# Minibinder variants against a rattlesnake metalloproteinase

The target is the peptidase M12B domain of zinc metalloproteinase-disintegrin-like 3a from Crotalus adamanteus.

Target sequence: RYVELVIVADHGMFTKYNRNLTEVKTWVYEIVNTLNEIYRYLYIRVALVGLEIWSDGDLSNVTLSSGNTLDSFGEWRKRDLLRRKRHDNAQLLTAIDFSGNTIGRASIANMCDPKYSTGIVQDHSPINLLVAVTMAHEMGHNLGLHHDGKSCTCGDYICIMNATLSHQHSKYFSNCSYNQYWDYINTYTPKCILNEP

Starting minibinder: QLIRIRLVPSNGNDDDSDNYNIFIDFDDYPRQRAEETDEEFLRRINSEDDDDGVGYSLWMREEDFDKLSPEEKKEYLEEDKRR

Here is the predicted structure of the unmutated complex.
Amino acid sequence: RYVELVIVADHGMFTKYNRNLTEVKTWVYEIVNTLNEIYRYLYIRVALVGLEIWSDGDLSNVTLSSGNTLDSFGEWRKRDLLRRKRHDNAQLLTAIDFSGNTIGRASIANMCDPKYSTGIVQDHSPINLLVAVTMAHEMGHNLGLHHDGKSCTCGDYICIMNATLSHQHSKYFSNCSYNQYWDYINTYTPKCILNEP
Amino acid sequence: QLIRIRLVPSNGNDDDSDNYNIFIDFDDYPRQRAEETDEEFLRRINSEDDDDGVGYSLWMREEDFDKLSPEEKKEYLEEDKRR
């Protein structure tokens, strides 16, 4: 299974990283490397097929409301990005500090949907691994994964779909996430991820 | 290693705009021919860009792009747009 991913770094990200395209690119490469380590457990390869950097200005509304930000990003992705670049999933990486202690948001079980195969991820930490775990978490929602319950485990670690981020977060999906992914694939058969890159 | 850079108009609909966002495209990397030098390869792929999307692509060696300062990157991309 392949997920053809576009990451969009908003204008806030560009300014945060010294208005330097290479600094943003390098940060994103590290995130994607970690995504591939995480998603190997589900037999998924994540191919970064595009990186958009809003160096001149945002093309969707980025606000303190994570709900409004996600909805605007999904609508823009459907109307603009998807028409000029074929891809399966899009993730907005933003420097905004969302209200309500939210660091990411995505719709559930909508992989391949033109508007809803999207997530938003706050660049909330100078530790790249923590941002990468957050993006893996939001992509997991797009792939039909819910937050882990009390019976979900990945050994003695904190798993990717834990509802709360921890500095002790691992790169492991729980047994629950594994089962939820295969249930999603067998029930909905999201065709866009069946293609080779 | 190569990098492919596309300019995306900031207002979304005006190819004559002087203001652009950046799209780095990682798909469909061209193959160098056995008899081509690196210079001939870059010259060929930068001249063969087709019009299947938003205008014009720039191919360059990624390490060369990354060595440029932020100001040099901006100047280089703006000069290339004028071609």

Every structure and every effect on binding here is a computed prediction, not a measurement.

## Round 1: K73Q and Y76L

Both swaps sit in the binder's third helix, where Lys73 hydrogen-bonds to target Thr22 and Tyr76 makes no lasting target contact. The pair appears to improve predicted binding over the start, and this variant becomes the reference for further swaps.

Gln73 keeps the hydrogen bond, Leu76 stays off the target, and binder Phe65 loses touch with target Leu21. These contacts don't explain the gain, and neither swap can be credited alone.

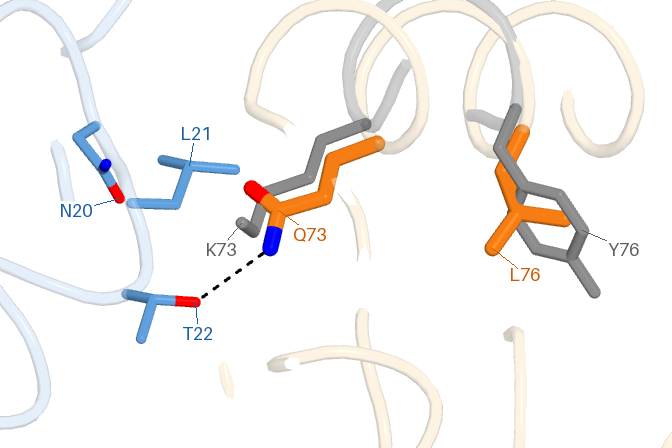
K73Q and Y76L with target Asn20, Leu21 and Thr22; old side chains are gray, new ones orange and target residues blue. The close-ups each come from a single predicted structure, whose polar contacts are dashed; the discussion ignores those that don't recur across predictions.

## Round 2: N19Y, Y20K and F26W

These loop positions flank the binder's second strand. Asn19 grazes target Asp56, and the Tyr20 backbone hydrogen-bonds to target Ser55. Phe26 nestles against target Tyr29 and Leu48 through Leu51, pairing backbones with Val49. The variant is predicted to engage the target far less strongly than the reference does, and is dropped.

The binder no longer has a reliable placement, so I can't read new contacts. Tryptophan may be too bulky for the Phe26 site, but the other swaps could share the blame.

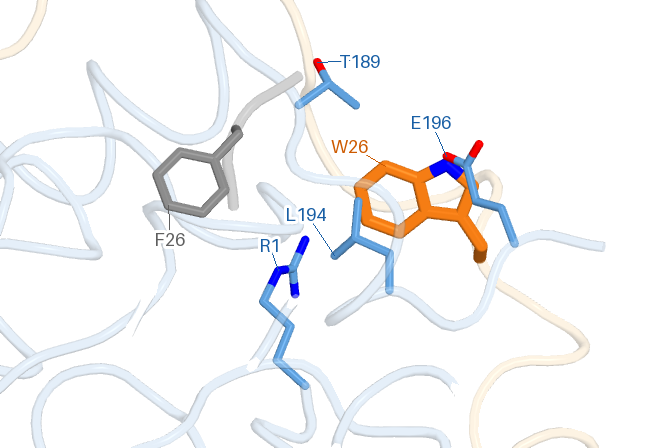
F26W, with the previous binder superimposed on the new pose, beside target Arg1, Thr189, Leu194 and Glu196.

## Round 3: D80I

Asp80, in the binder's third helix, has no persistent partner on the target. Predicted affinity after D80I is improved, giving a new reference.

Ile80 doesn't reach the target either, but binder Phe23, Phe26 and Phe65 now meet target Leu81, Lys25 and Leu21, respectively. Binder Ile3 leaves target Lys25, and binder Asp66 loses its hydrogen bond to target Thr22. Aspartate is a poor helix former, so isoleucine may help indirectly by steadying the fold.

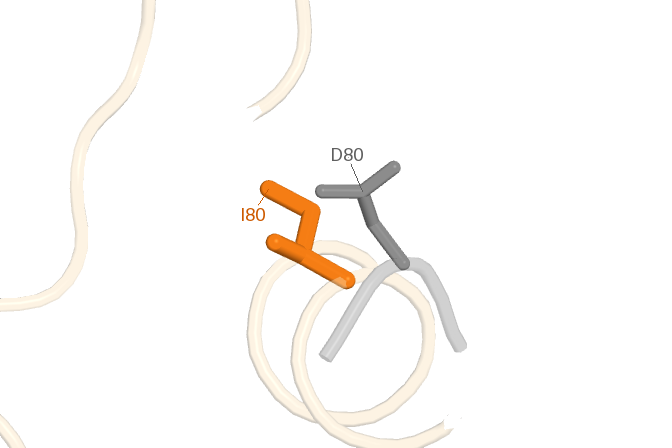
D80I, with no target residue near enough to draw.

## Round 4: S10L

The binder's loop residue Ser10 lies against target Asp56 and hydrogen-bonds to it. For the S10L variant, the computed affinity holds steady, and the reference stays.

Leu10 rests on target Gly57 instead, while binder Asp28 gains a salt bridge to target Lys85. The serine's hydrogen bond seems replaceable.

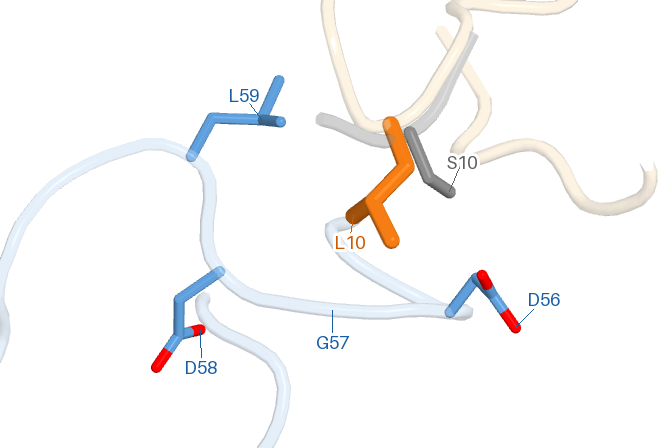
S10L with target Asp56, Gly57, Asp58 and Leu59.

## Round 5: P9N

Next door in the binder, Pro9 only brushes target Leu59. P9N is expected to leave the binder about as able to bind, and is not kept.

Asn9 makes the same glancing contact, which suggests that this loop doesn't depend on proline's rigidity.

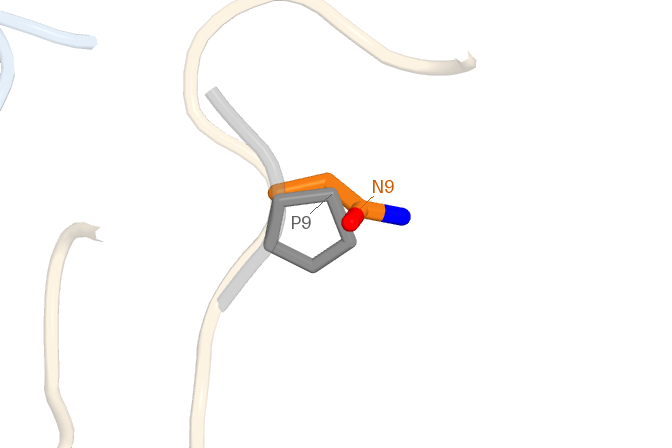
P9N, with no target residue within drawing range.

## Round 6: F23L

Phe23, on the binder's second strand, covers target Gly50, Leu51, Glu52, Leu81 and Lys85. I'd call F23L neutral for predicted binding, so phenylalanine stays.

Leu23 holds on to target Gly50, Glu52 and Lys85 but falls short of the leucines. A smaller hydrophobic side chain apparently suffices, perhaps because the backbone pairing on either side holds the strand in place.

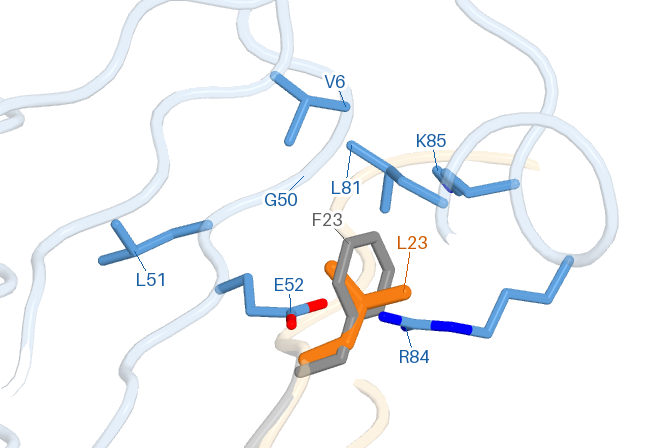
F23L with target Val6, Gly50, Leu51, Glu52, Leu81, Arg84 and Lys85.

## Round 7: Y20N, E62Q and D66Q

Binder Tyr20 meets target Ser55 through its backbone. In the binder's second helix, Glu62 and Asp66 both form salt bridges with target Lys25; Glu62 also hydrogen-bonds to target Tyr29, and Asp66 leans on target Thr22. Together the swaps appear to have no real effect on modelled binding, and none is carried forward.

The binder's new Asn20 keeps the backbone bond. Gln62 hydrogen-bonds to target Lys25 and Tyr29, and Gln66 to target Lys25, Thr26 and the Thr22 backbone. Neutral hydrogen bonds may be compensating for the lost charge pairs.

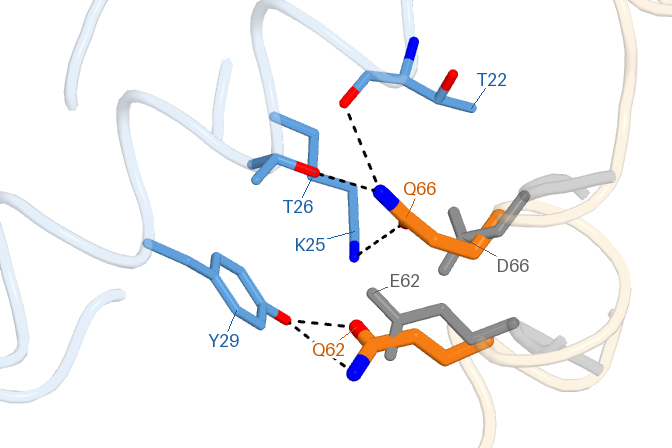
E62Q and D66Q with target Thr22, Lys25, Thr26 and Tyr29.

## Round 8: G55I

Binder Gly55 lies in a loop with no regular target contact. The G55I variant is predicted to engage the target about as strongly as the reference does, and is set aside.

Ile55 also stays clear of the interface, and the loop seems to accommodate its branched side chain.

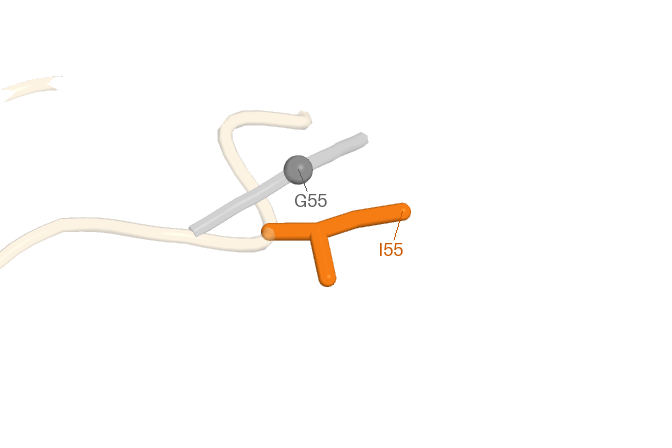
G55I, with no target residue close enough to show.

## Round 9: N11S and Q73K

The binder's loop residue Asn11 is off the interface. Gln73, in the current reference, hydrogen-bonds to target Asn20 and to the backbone of target Leu21, which it also lies against. Predicted affinity after these swaps is essentially unchanged, and the reference stands.

Ser11 finds no partner, while Lys73 touches target Leu21 and hydrogen-bonds to Thr22. Either long polar side chain seems to serve, hinting that Y76L mattered in round 1, though no variant isolates it.

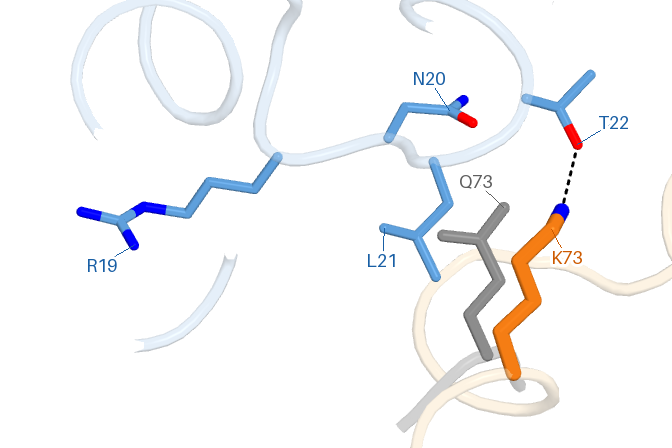
Q73K with target Arg19, Asn20, Leu21 and Thr22.

## Round 10: N21Y and F23L

On the binder's second strand, Asn21 sits against target Trp54 and Asp56 and hydrogen-bonds to the target backbone at Ser55, Asp56 and Gly57. Phe23 covers the patch around target Leu51 and Leu81. For this variant, the modelled affinity declines, so it is discarded.

Tyr21 contacts target Trp54, Asp56 and Leu59 but makes none of those hydrogen bonds, and Leu23 reaches only target Glu52 and Lys85. Since F23L alone is neutral, N21Y is the likely cause. A compact amide can both donate to and accept from a loop's backbone at a range that tyrosine would overshoot.

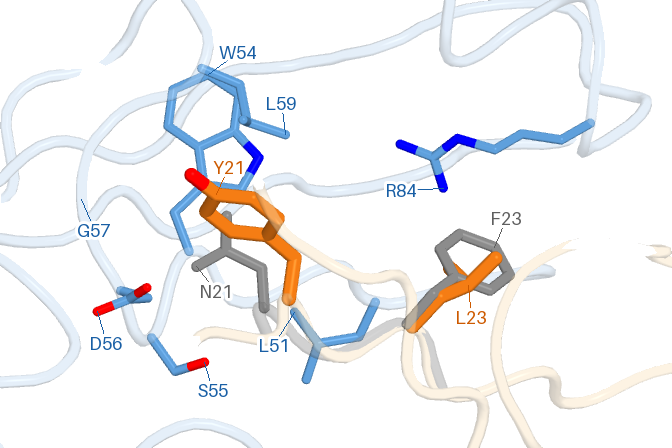
N21Y and F23L with target Leu51, Trp54, Ser55, Asp56, Gly57, Leu59 and Arg84.

## Round 11: F23L and D27E

The same swap at Phe23 now comes with one in the following loop. There, binder Asp27 touches target Val49 and forms a salt bridge with Lys85, close to the like charge of target Glu4. The pair is expected to leave the binder about as able to bind, and is not adopted.

Leu23 behaves as in round 6. Glu27 keeps the aspartate's contacts and adds a salt bridge to target Arg86, but it remains near Glu4, and an extra surface charge pair may be worth little.

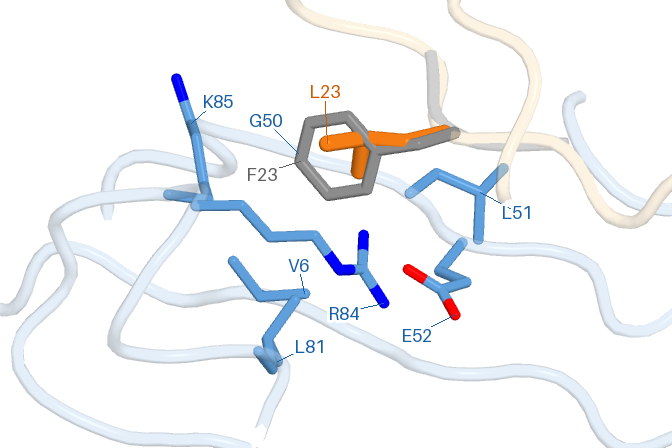
F23L among target Val6, Gly50, Leu51, Glu52, Leu81, Arg84 and Lys85.

## Round 12: N19S, Y29P and D49E

Of these binder loop residues, only Asn19 consistently touches the target, at Asp56. I'd call the combination a winner for predicted binding, and it becomes the reference.

Ser19 hydrogen-bonds to target Asp56, while Pro29 and Glu49 stay off the interface, and binder Arg6 comes near the like charge of target Lys85. The new bond could help, as could a loop stiffened by proline, but this round can't separate the swaps.

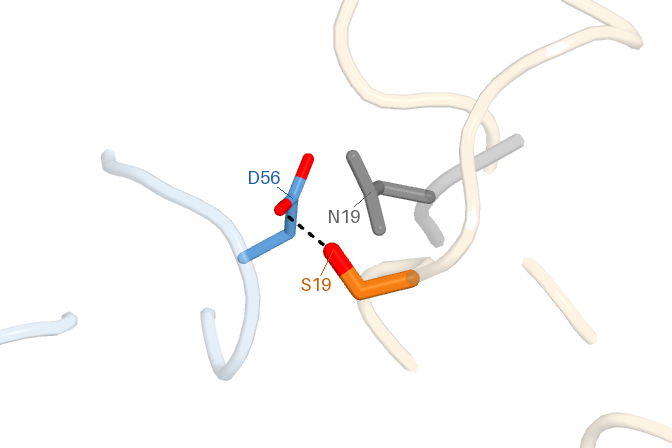
N19S with target Asp56.

## Round 13: D28N, P30G and I80S

Binder Asp28 and Pro30 are in a loop and Ile80 is in the third helix, all without lasting target contacts. These swaps appear to impair predicted binding and are dropped.

The new residues also stay off the target, yet contacts shift elsewhere: binder Arg6 loses a hydrogen bond to the backbone of target Arg84. Glycine may loosen the loop, or serine may undo isoleucine's benefit from round 3.

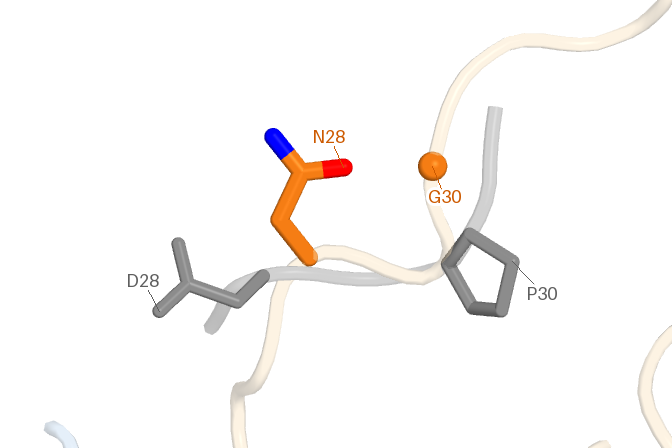
D28N and P30G, with no target residue near enough to include.

## Round 14: S19N

This swap reverts only binder Ser19, which hydrogen-bonds to target Asp56. The S19N variant is predicted to engage the target about as strongly as the reference does, so serine stays.

Asn19 touches Asp56 without the hydrogen bond, so the gain in round 12 probably owes more to Y29P, D49E or both. Binder Arg6 again loses its bond to target Arg84, making that loss an unlikely explanation for round 13.

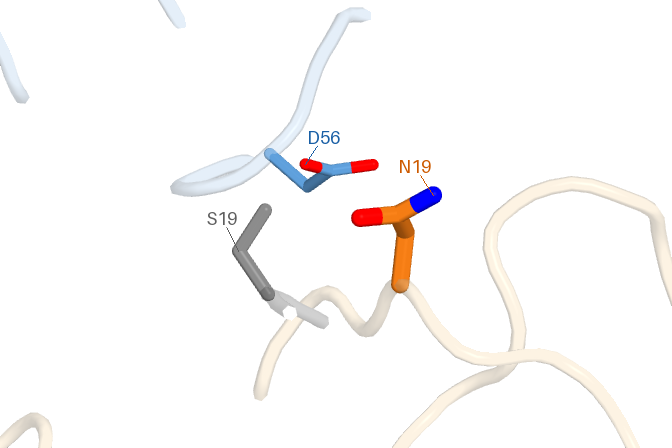
S19N with target Asp56.

## Round 15: N21W and F26W

Binder Asn21 hydrogen-bonds to the target backbone from Ser55 to Gly57, and Phe26 fills the site lined by target Lys25, Tyr29 and Leu48 through Leu51. Predicted affinity after these swaps is sharply reduced, and the reference stands.

Trp21 gives up the backbone bonds, instead hydrogen-bonding to target Glu52 and lying against Trp54, Leu59 and Arg84. Trp26 keeps the phenylalanine's contacts and adds a hydrogen bond to target Tyr29. The lost bonds implicate position 21, as in round 10, but F26W features in both large drops and may carry its own cost.

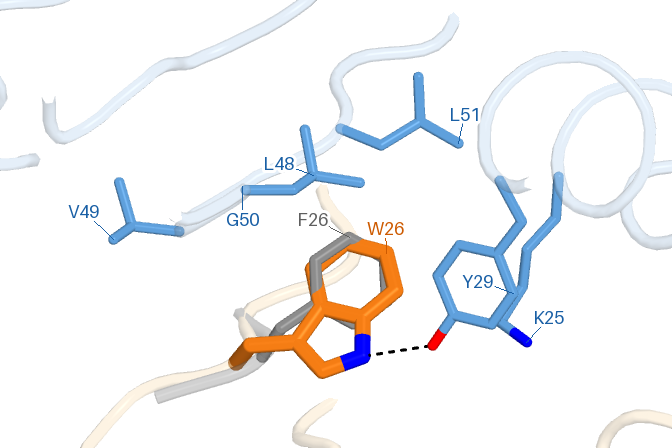
F26W with target Lys25, Tyr29, Leu48, Val49, Gly50 and Leu51.

## What the target wants from a binder

The best design is the round 12 variant, carrying N19S, Y29P, D49E, K73Q, Y76L and D80I. It is predicted to bind far better than the start, with a confidently modelled interface.

Final sequence: QLIRIRLVPSNGNDDDSDSYNIFIDFDDPPRQRAEETDEEFLRRINSEEDDDGVGYSLWMREEDFDKLSPEEQKELLEEIKRR

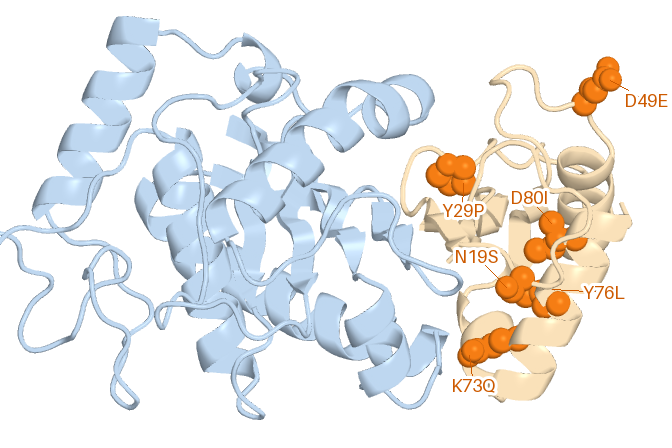
The final complex, with the target pale blue, the binder pale orange and side chains that differ from the start as orange spheres.

The predictions favor a binder that pairs with the edge of a target strand, with the backbones of binder Ile22, Ile24 and Phe26 bonded to target Ile53, Leu51 and Val49. At one end, they favor the small amide of binder Asn21 against the target's Ser55 to Gly57 loop. At the other, phenylalanine is the safer choice at binder position 26, although tryptophan is never tested alone. Position 23 accepts phenylalanine or leucine.

The polar rim looks more forgiving. Acidic binder residues at 25 and 27 face target Lys85, acids or amides at 62 and 66 suit target Lys25, and glutamine or lysine at 73 serves near target Leu21 and Thr22.

Every computed gain includes a swap away from the interface, which suggests that the supporting fold matters too, with Ile80 the clearest case. The predictions argue against bulky aromatics at binder position 21 and, less certainly, against tryptophan at 26 or swaps that could loosen the loop around Pro30 or the third helix.